# Mutations of a minibinder against an HxlR-type helix-turn-helix protein

A tryptophan on a helix of the target, an HTH hxlR-type domain-containing protein, was the most distinctive residue of the site, set among aliphatic side chains and bordered by arginines and aspartates. The starting design was a 63-residue helical minibinder. Binding was never measured; all structures and outcomes came from computational prediction.

Target sequence: MKRQDFGCAPGCSVEVTLDLIDGKWKGVILYHLQEGRLRFGELRKRLPNITQRMLTKQLRALEEDDLVIRKVYAEVPPRVDYELSETGQRLRPVIDALKAWGDDNRARLDAASQARAAGAGKARSQKDMTSRLSREPQPA

Starting binder: SIKKELIKILIKFYFKYKKQGDKELAKMVKSLILKLLRQLKEEDDEEDEDFIIMIMAIFGDNQ

Predicted complex (target, then binder):
């Protein structure tokens, strides 16, 4: 398994790219729905770092924005599927462009991700290096 | 910086969708751009100031 260019799944580079935009689950959810409609659990499998609560929240927001359609099938047990709306389908070129950029810039994305995890990614700002953002007082 | 490169990509789509009259897509792309712009402003990097001002001026007209 290739661990690294984060191509472990078809959307891996686009997920890293969109995550830099402040945890953009909406974009990555839309990306995975381009394969066709998916159930909630299938989306979670594709997005292993999202919590169930966050995925629910994002799917509802996407539905309110008319980018995703939720379909309920009255079978036993009931099935709920999510799929792109027409507007959501027209976003493919944007998602594809972000994926292509992510593929071309994978080393930079990896470095940024590691720096963010280590807290050193703001070297050029430097002002938050040791103090998180508010730092406040460490009350000692 | 990475965020500026991403904004440049998204700006192209914003104007494309706006020209096509696709208001919903233009609005979504603008929202993504604004989120990245907010992050650049929080990083407070002097090198990004002119870029941020330019992007904000572009979207000030679309309110």
């Amino acid at each position: 398994m290739k661990r690294q260019d984060f191509g472990c799944a078809p959307g891996c580079s686009v997920e890293v790219t969109l995550d830099l935009i402040d945890g953009k689950w909406k974009g990555v959810i839309l990306y995975h729905l381009q394969e066709g409609r998916l159930r909630f659990g299938e989306l979670r499998k594709r997005l292993p770092n999202i919590t169930q609560r966050m995925l629910t929240k994002q799917l509802r927001a996407l539905e309110e924005d008319d980018l995703v359609i939720r379909k309920v099938y009255a079978e036993v047990p009931p099935r709920v599927d999510y799929e792109l709306s027409e507007t959501g389908q027209r976003l493919r070129p944007v998602i594809d462009a972000l994926k292509a950029w992510g593929d071309d810039n994978r080393a930079r994305l990896d470095a940024a991700s590691q720096a963010r995890a280590a807290g050193a990614g703001k070297a050029r700002s430097q002002k938050d290096m040791t103090s998180r953002l508010s730092r406040e007082p460490q009350p000692a | 910086s990475i965020k500026k490169e991403l904004i440049k990509i998204l700006i192209k789509f914003y104007f494309k969708y706006k020209k096509q009259g696709d208001k919903e897509l233009a609005k979504m792309v603008k929202s993504l751009i604004l989120k990245l712009l907010r992050q650049l402003k929080e990083e407070d990097d002097e090198e990004d100031e002119d870029f941020i001002i330019m992007i904000m001026a572009i979207f000030g007209d679309n309110q």

Initially, the binder's first helix lay along target Trp101 and Val94, while its second met target Ile21, Leu67 and Leu91. Each mutant was compared with the parent sequence, meaning the best design up to that point.

## Arginine in place of Lys3, tyrosine in place of Glu24, asparagine in place of Ser31

Under these mutations, predicted binding was better, and all three were kept. On the second helix, Glu24 had only grazed target Thr87, whereas tyrosine packed against target Asp66 and Thr87 and hydrogen-bonded to the Asp65 backbone. Removing a negative charge near two aspartates may have helped, although the mutations were not separated. Arg3 gained a marginal contact with target Leu20, and position 31 remained without a steady partner.

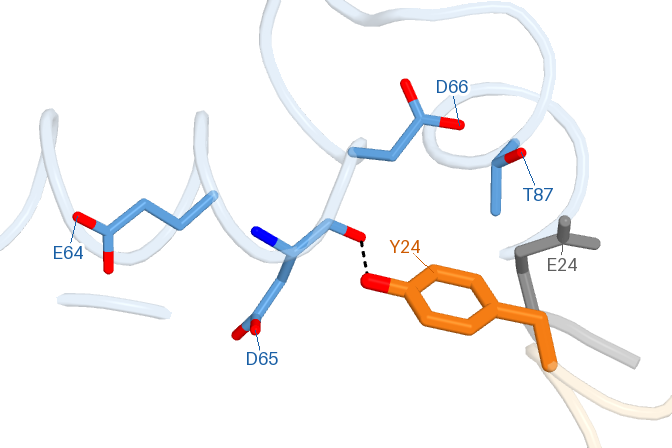
Tyrosine in place of Glu24 near target Asp65, Asp66 and Thr87, with the old side chain gray, the new one orange and target residues blue. In every panel, a dashed line is a polar contact in that particular model; the text goes by what most predictions agree on, which may be fewer bonds.

## Tyrosine in place of Ile2, asparagine in place of Leu6, glutamine in place of Lys35

Predicted binding strength for this mutant was far lower than for the parent sequence, and no reliable pose emerged. Ile2 and Leu6 had both rested on target Trp101, and Lys35 had formed a salt bridge with target Asp22. A polar amide at position 6 and the loss of that charge pair were both plausible causes.

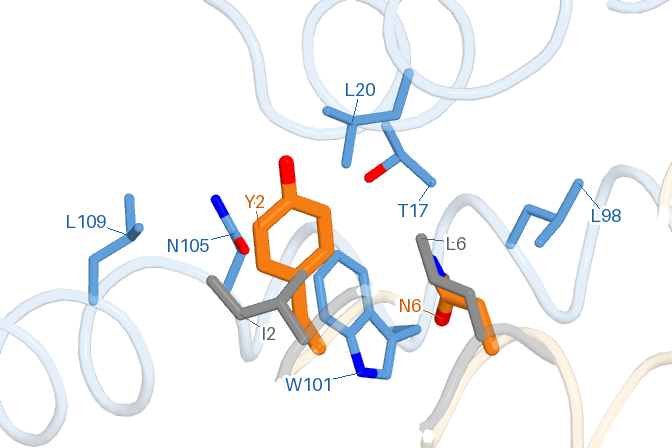
Asparagine in place of Leu6 and tyrosine in place of Ile2, overlaid on the parent pose near target Thr17, Leu20 and Trp101.

## Asparagine in place of Glu5, valine in place of Leu10, phenylalanine in place of Lys35

The modelled consequence of these mutations was much weaker binding, with the binder's placement left uncertain. Glu5 and Lys35 had formed salt bridges with target Arg108 and Asp22, respectively, which neutral side chains could not reproduce. Valine might also have been too short to replace Leu10 against target Leu98.

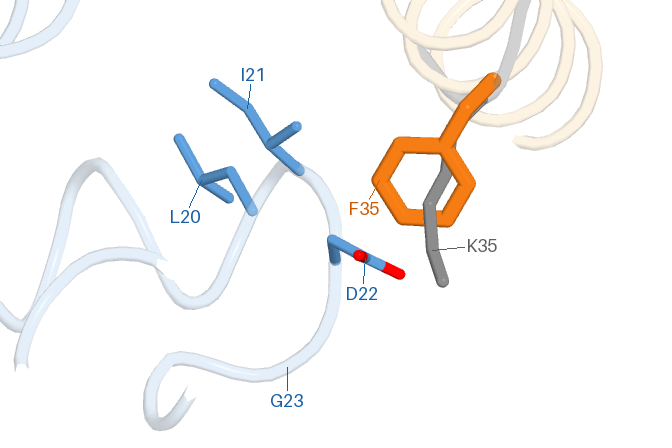
Phenylalanine in place of Lys35, overlaid on the parent pose near target Leu20, Ile21 and Asp22.

## Methionine in place of Ile2, histidine in place of Tyr24, valine in place of Ile52

This mutant was predicted to bind more strongly and became the parent sequence. At the start of the first helix, Ile2 had touched only target Trp101; the longer, flexible methionine also reached Leu20, Arg108 and Leu109, a possible source of the gain. His24 preserved the hydrogen bond to the target Asp65 backbone and packed on that residue instead of Asp66 and Thr87. Position 52, on the third helix, stayed out of contact.

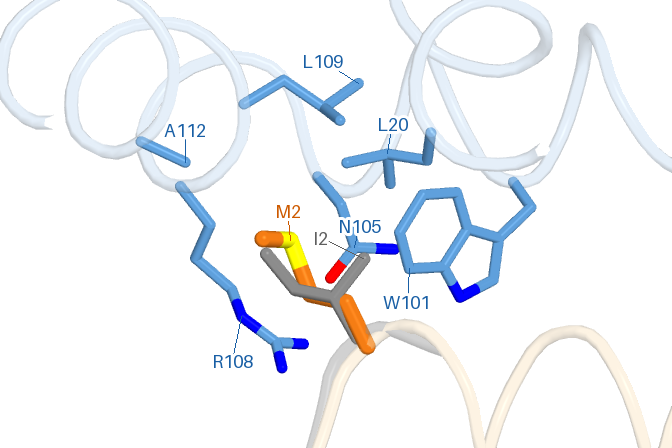
Methionine in place of Ile2 among target Leu20, Trp101, Arg108 and Leu109.

## Tryptophan in place of Gln20, tyrosine in place of Met28, tryptophan in place of Lys35

These three aromatic mutations probably impaired binding severely, judging from the model. Trp20 lost the glutamine's hydrogen bond to target Arg90. Tyr28 traded target Asp65 and Leu67 for Leu30 and Leu91, and Trp35 extended from target Ile21 to Asp22 and Gly23. Binder Lys27 and Arg38 gained salt bridges to target Asp65 and Asp22, but binder Gln39 lost its hydrogen bond to the target Leu20 backbone. The new contacts evidently did not compensate, perhaps because the rings disturbed the second helix's fit.

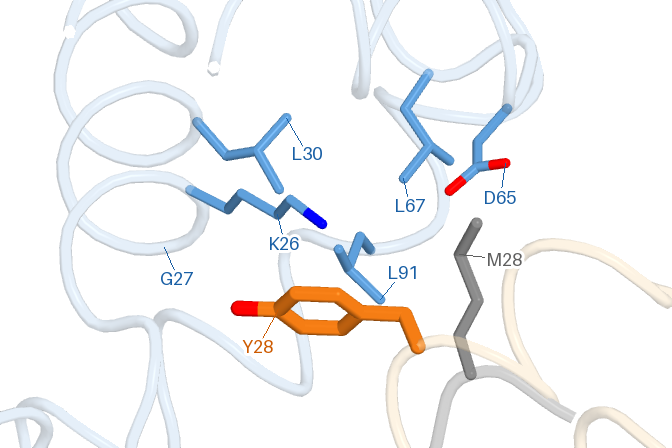
Tyrosine in place of Met28 near target Leu30, Asp65, Leu67 and Leu91.

## Phenylalanine in place of Leu6, tryptophan in place of Tyr17, isoleucine in place of Leu25

According to the structural model, these mutations greatly decreased binding and left no dependable pose. Leu6 had fitted among target Thr17, Leu20 and Trp101, and Leu25 against Thr87, Arg90 and Leu91. Tyr17 had packed on target Val94 and hydrogen-bonded to the Arg90 backbone. All three replacements were largely hydrophobic, suggesting that shape or the tyrosine hydroxyl mattered.

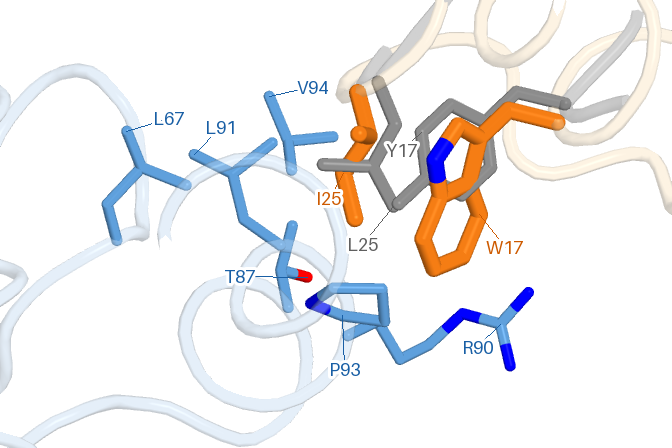
Tryptophan in place of Tyr17 and isoleucine in place of Leu25, overlaid on the parent pose near target Arg90, Leu91 and Val94.

## Isoleucine in place of Met28

Under this single mutation, computed binding was better, and Ile28 was carried forward. Methionine had lain against target Asp65 and Leu67, whereas isoleucine sat against Leu67 and Leu91. The branched side chain had exchanged a charged neighbor for a second leucine, which likely gave a better hydrophobic match.

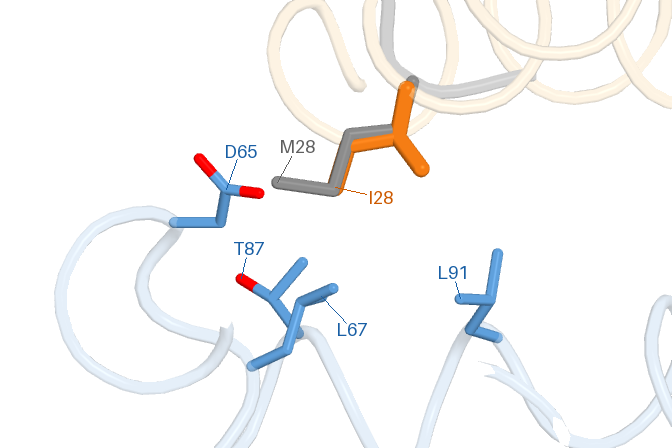
Isoleucine in place of Met28 near target Asp65, Leu67 and Leu91.

## Tryptophan in place of Met2, leucine in place of Tyr17, methionine in place of Ile28

Expected binding strength for this mutant fell far below that of the parent sequence, and its pose was unresolved. It reversed the favorable mutation at position 28 and removed the hydroxyl that could bond to the target Arg90 backbone. A rigid indole may also have fitted poorly where Met2 had nestled among target Leu20, Trp101, Arg108 and Leu109.

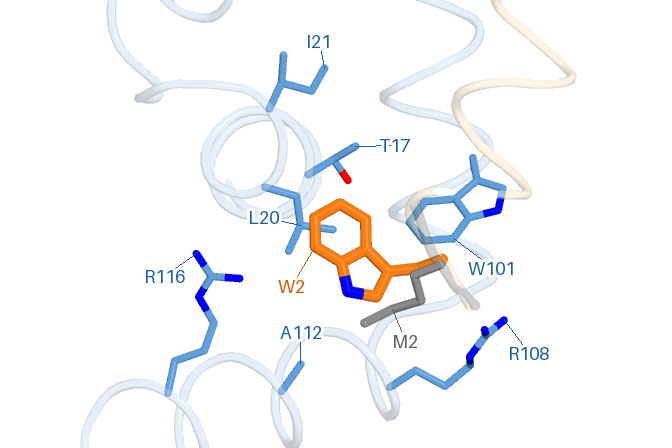
Tryptophan in place of Met2, overlaid on the parent pose near target Leu20, Trp101 and Arg108.

## Valine in place of Ile9, asparagine in place of Phe13, glycine in place of Asp44

The predicted consequence here was a large loss of binding, with a shifted pose. Val9 lost the isoleucine's contact with target Trp101 and only brushed Ala97. Phe13 had covered target Pro93, Val94 and Ala97, but asparagine retained only Val94. Binder Glu5 also lost its hold on target Trp101, despite new contacts from binder Met2, Leu6 and Leu32. Shrinking two neighboring side chains on the first helix probably loosened it; loop position 44 had no steady contact either way.

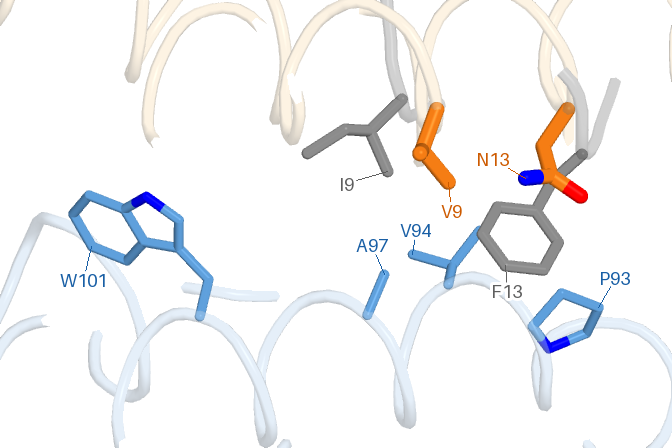
Asparagine in place of Phe13 and valine in place of Ile9 near target Pro93, Val94, Ala97 and Trp101.

## Phenylalanine in place of Leu36

This mutant's modelled binding was on par with that of the parent sequence, which was retained. The ring kept the leucine's contact with target Ile21 and added Leu20, on which binder Arg3 now also packed. However, binder Gln39 lost its hydrogen bonds to the backbone of both target residues, possibly cancelling the extra packing.

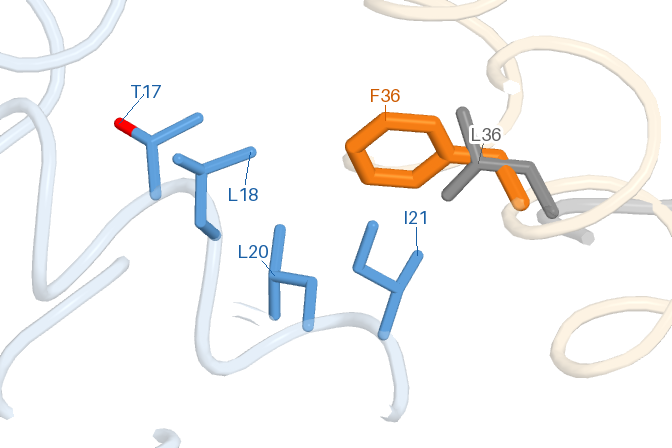
Phenylalanine in place of Leu36 beside target Leu20 and Ile21.

## Aspartate in place of Phe13, arginine in place of Tyr17, glutamate in place of Asp22, glutamine in place of Ile28

These mutations probably weakened binding drastically, and the model could not place the binder with confidence. Charged or polar groups replaced three side chains that had covered target Pro93, Val94, Ala97, Leu67 and Leu91, where burying them would be costly. Glu22 kept the charge that had paired with target Arg90, but its separate effect was unknown.

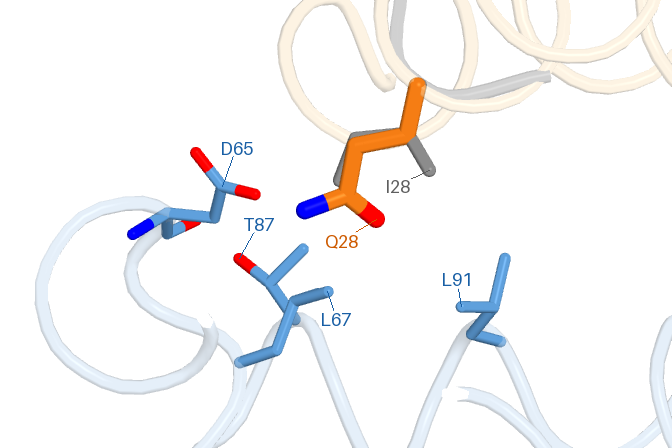
Glutamine in place of Ile28, overlaid on the parent pose near target Leu67 and Leu91.

## Arginine in place of Phe13

According to the structural model, this mutation alone sharply decreased binding. Arginine still touched target Pro93 and Val94 but lost Ala97, and the pose shifted. As in the Asn13 mutant, binder Glu5 came away from target Trp101, while binder Met2 lost target Leu109 and gained a backbone hydrogen bond to Trp101. A flexible, charged chain apparently seated the first helix less well than a ring.

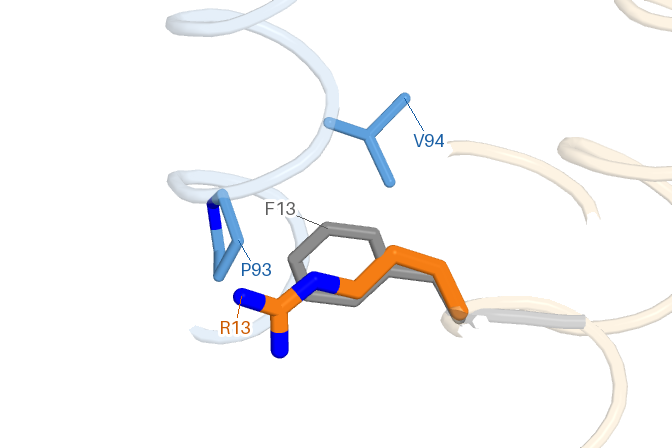
Arginine in place of Phe13 near target Pro93 and Val94, with the old binder overlaid on the new pose.

## Histidine in place of Phe13, methionine in place of Leu32, lysine in place of Gln39, proline in place of Asp45

Under these mutations, predicted binding was better, and all four entered the parent sequence. His13 packed on target Pro93 and Val94 without Ala97, just as arginine had, so its ring shape may have been what made it tolerable. Leu32 had scarcely reached target Ile21, whereas methionine spanned Ile21 and Val94. Lys39 gave up the glutamine's hydrogen bonds to the target Leu20 and Ile21 backbone and lay against the oppositely charged target Asp22. Loop position 45 stayed out of contact. No single mutation could be credited.

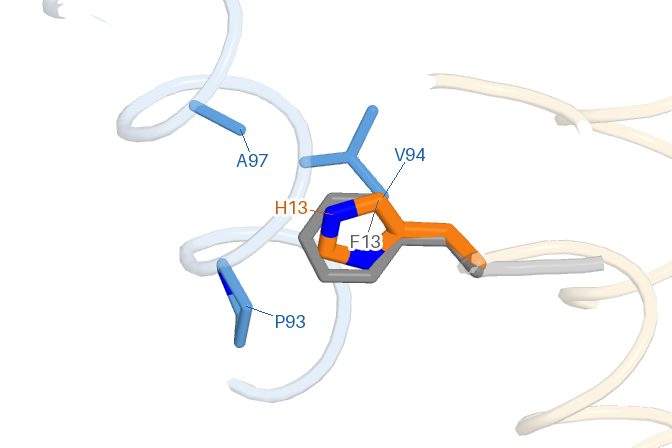
Histidine in place of Phe13 near target Pro93, Val94 and Ala97.

## Glutamine in place of Glu5, threonine in place of Ile9, asparagine in place of Asp22, glutamine in place of Glu42

Computed binding strength for this mutant was much lower than for the parent sequence, with no trustworthy pose. The amides at positions 5 and 22 could not form the earlier salt bridges to target Arg108 and Arg90, and threonine offered less nonpolar surface to target Trp101. Glu42 had had no steady partner.

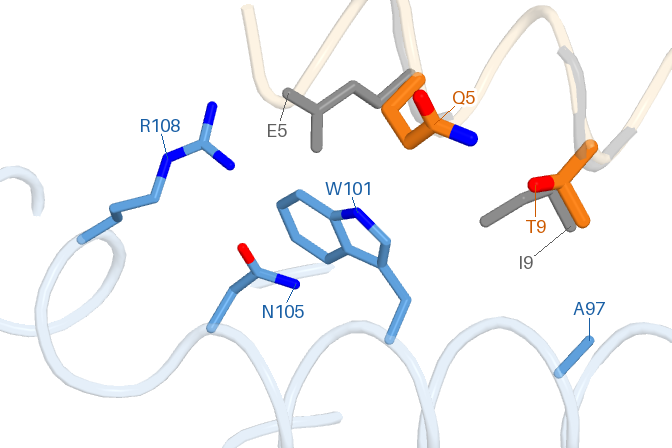
Glutamine in place of Glu5 and threonine in place of Ile9, overlaid on the parent pose near target Trp101 and Arg108.

## Asparagine in place of Lys8, phenylalanine in place of Tyr14, glycine in place of Asp44

With these mutations, predicted binding held about level, and they were not adopted. None of the three positions touched the target steadily before or after, although binder Met2 lost contact with target Leu20. The result suggested that Gly44 had mattered little in the earlier Val9/Asn13 mutant.

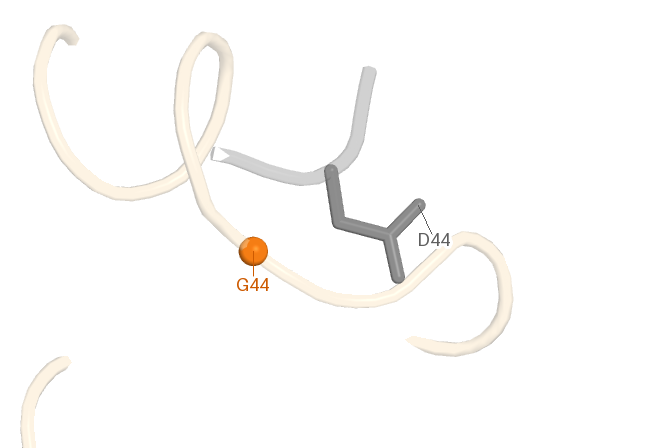
Glycine in place of Asp44, with no target residue close enough to be drawn.

## Tyrosine in place of Met2, lysine in place of Arg3, valine in place of Ile28

This mutant was predicted to bind more weakly than the parent sequence. Tyr2 kept target Leu20 and Trp101 but exchanged Arg108 for Ala112. Lys3 lost the arginine's hydrogen bond to the target Leu20 backbone, and the shorter Val28 reached target Leu91 but not Leu67. Binder Glu5 and Met32 also lost packing on target Trp101 and Val94, respectively, while binder Lys39 gained target Leu20. Several small losses may have added up.

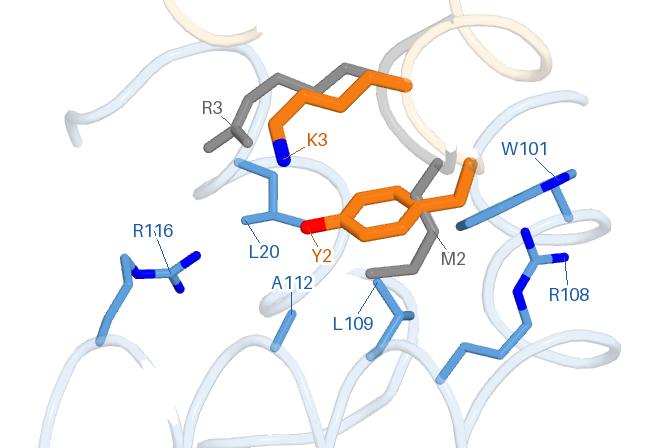
Tyrosine in place of Met2 and lysine in place of Arg3 near target Leu20, Trp101, Arg108 and Ala112.

## Tryptophan in place of Ser1, threonine in place of His24, aspartate in place of Leu25

The model indicated that these mutations probably impaired binding heavily, and it gave no settled pose. Aspartate put a charge where Leu25 had packed against target Thr87, Arg90 and Leu91, and threonine was likely too short to inherit the histidine's hydrogen bond to the target Asp65 backbone. Ser1 had only skimmed target Arg108.

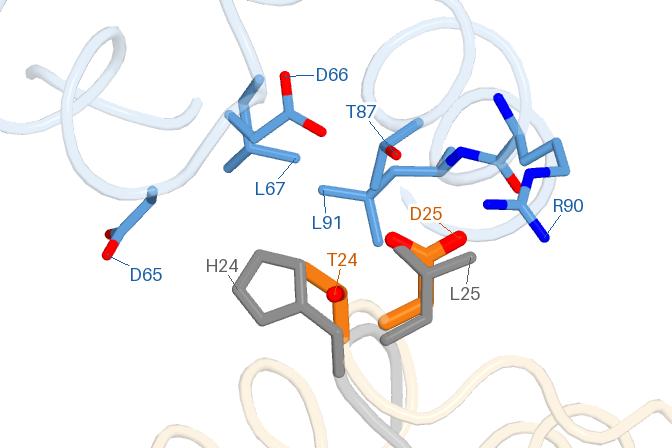
Aspartate in place of Leu25 and threonine in place of His24, overlaid on the parent pose near target Asp65, Thr87, Arg90 and Leu91.

## Overall design and preferences of the target

The best design was the mutant that introduced His13, Met32, Lys39 and Pro45, and it also carried Met2, Arg3, His24, Ile28, Asn31 and Val52. It was predicted to bind far better than the starting design, through a confidently modelled interface.

Final binder: SMRKELIKILIKHYFKYKKQGDKHLAKIVKNMILKLLRKLKEEDPEEDEDFVIMIMAIFGDNQ

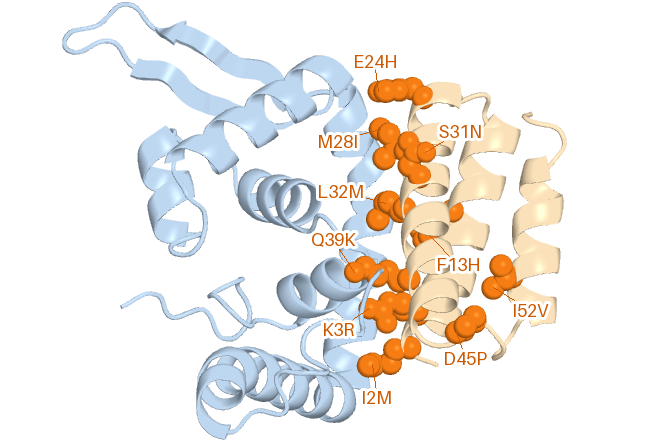
The final complex, with the target pale blue, the binder pale orange and side chains that differ from the start shown as orange spheres.

The predictions favored a fitted hydrophobic face on two helices. On the first, binder Met2, Leu6 and Ile9 surrounded target Trp101, Leu10 met target Leu98, and phenylalanine or histidine at position 13 covered target Pro93 and Val94. On the second, binder Leu25 and Ile28 covered the target Leu67/Leu91 patch, while Met32, Lys35 and leucine or phenylalanine at position 36 met target Ile21.

Around this face, the favored designs had acidic binder residues at positions 5 and 22 for target Arg108 and Arg90, and lysine near target Asp22. Binder Arg3, Tyr17 and histidine or tyrosine at position 24 hydrogen-bonded to the target backbone.

The predictions argued against arginine at binder position 13 and preferred isoleucine to methionine at 28, each tested alone. Less certainly, because the mutations came in groups, they disfavored neutralizing the salt bridges, replacing Tyr17 or Lys35, putting small or polar side chains at 6, 9, 25 or 28, and adding bulky rings at 2, 6 or 28.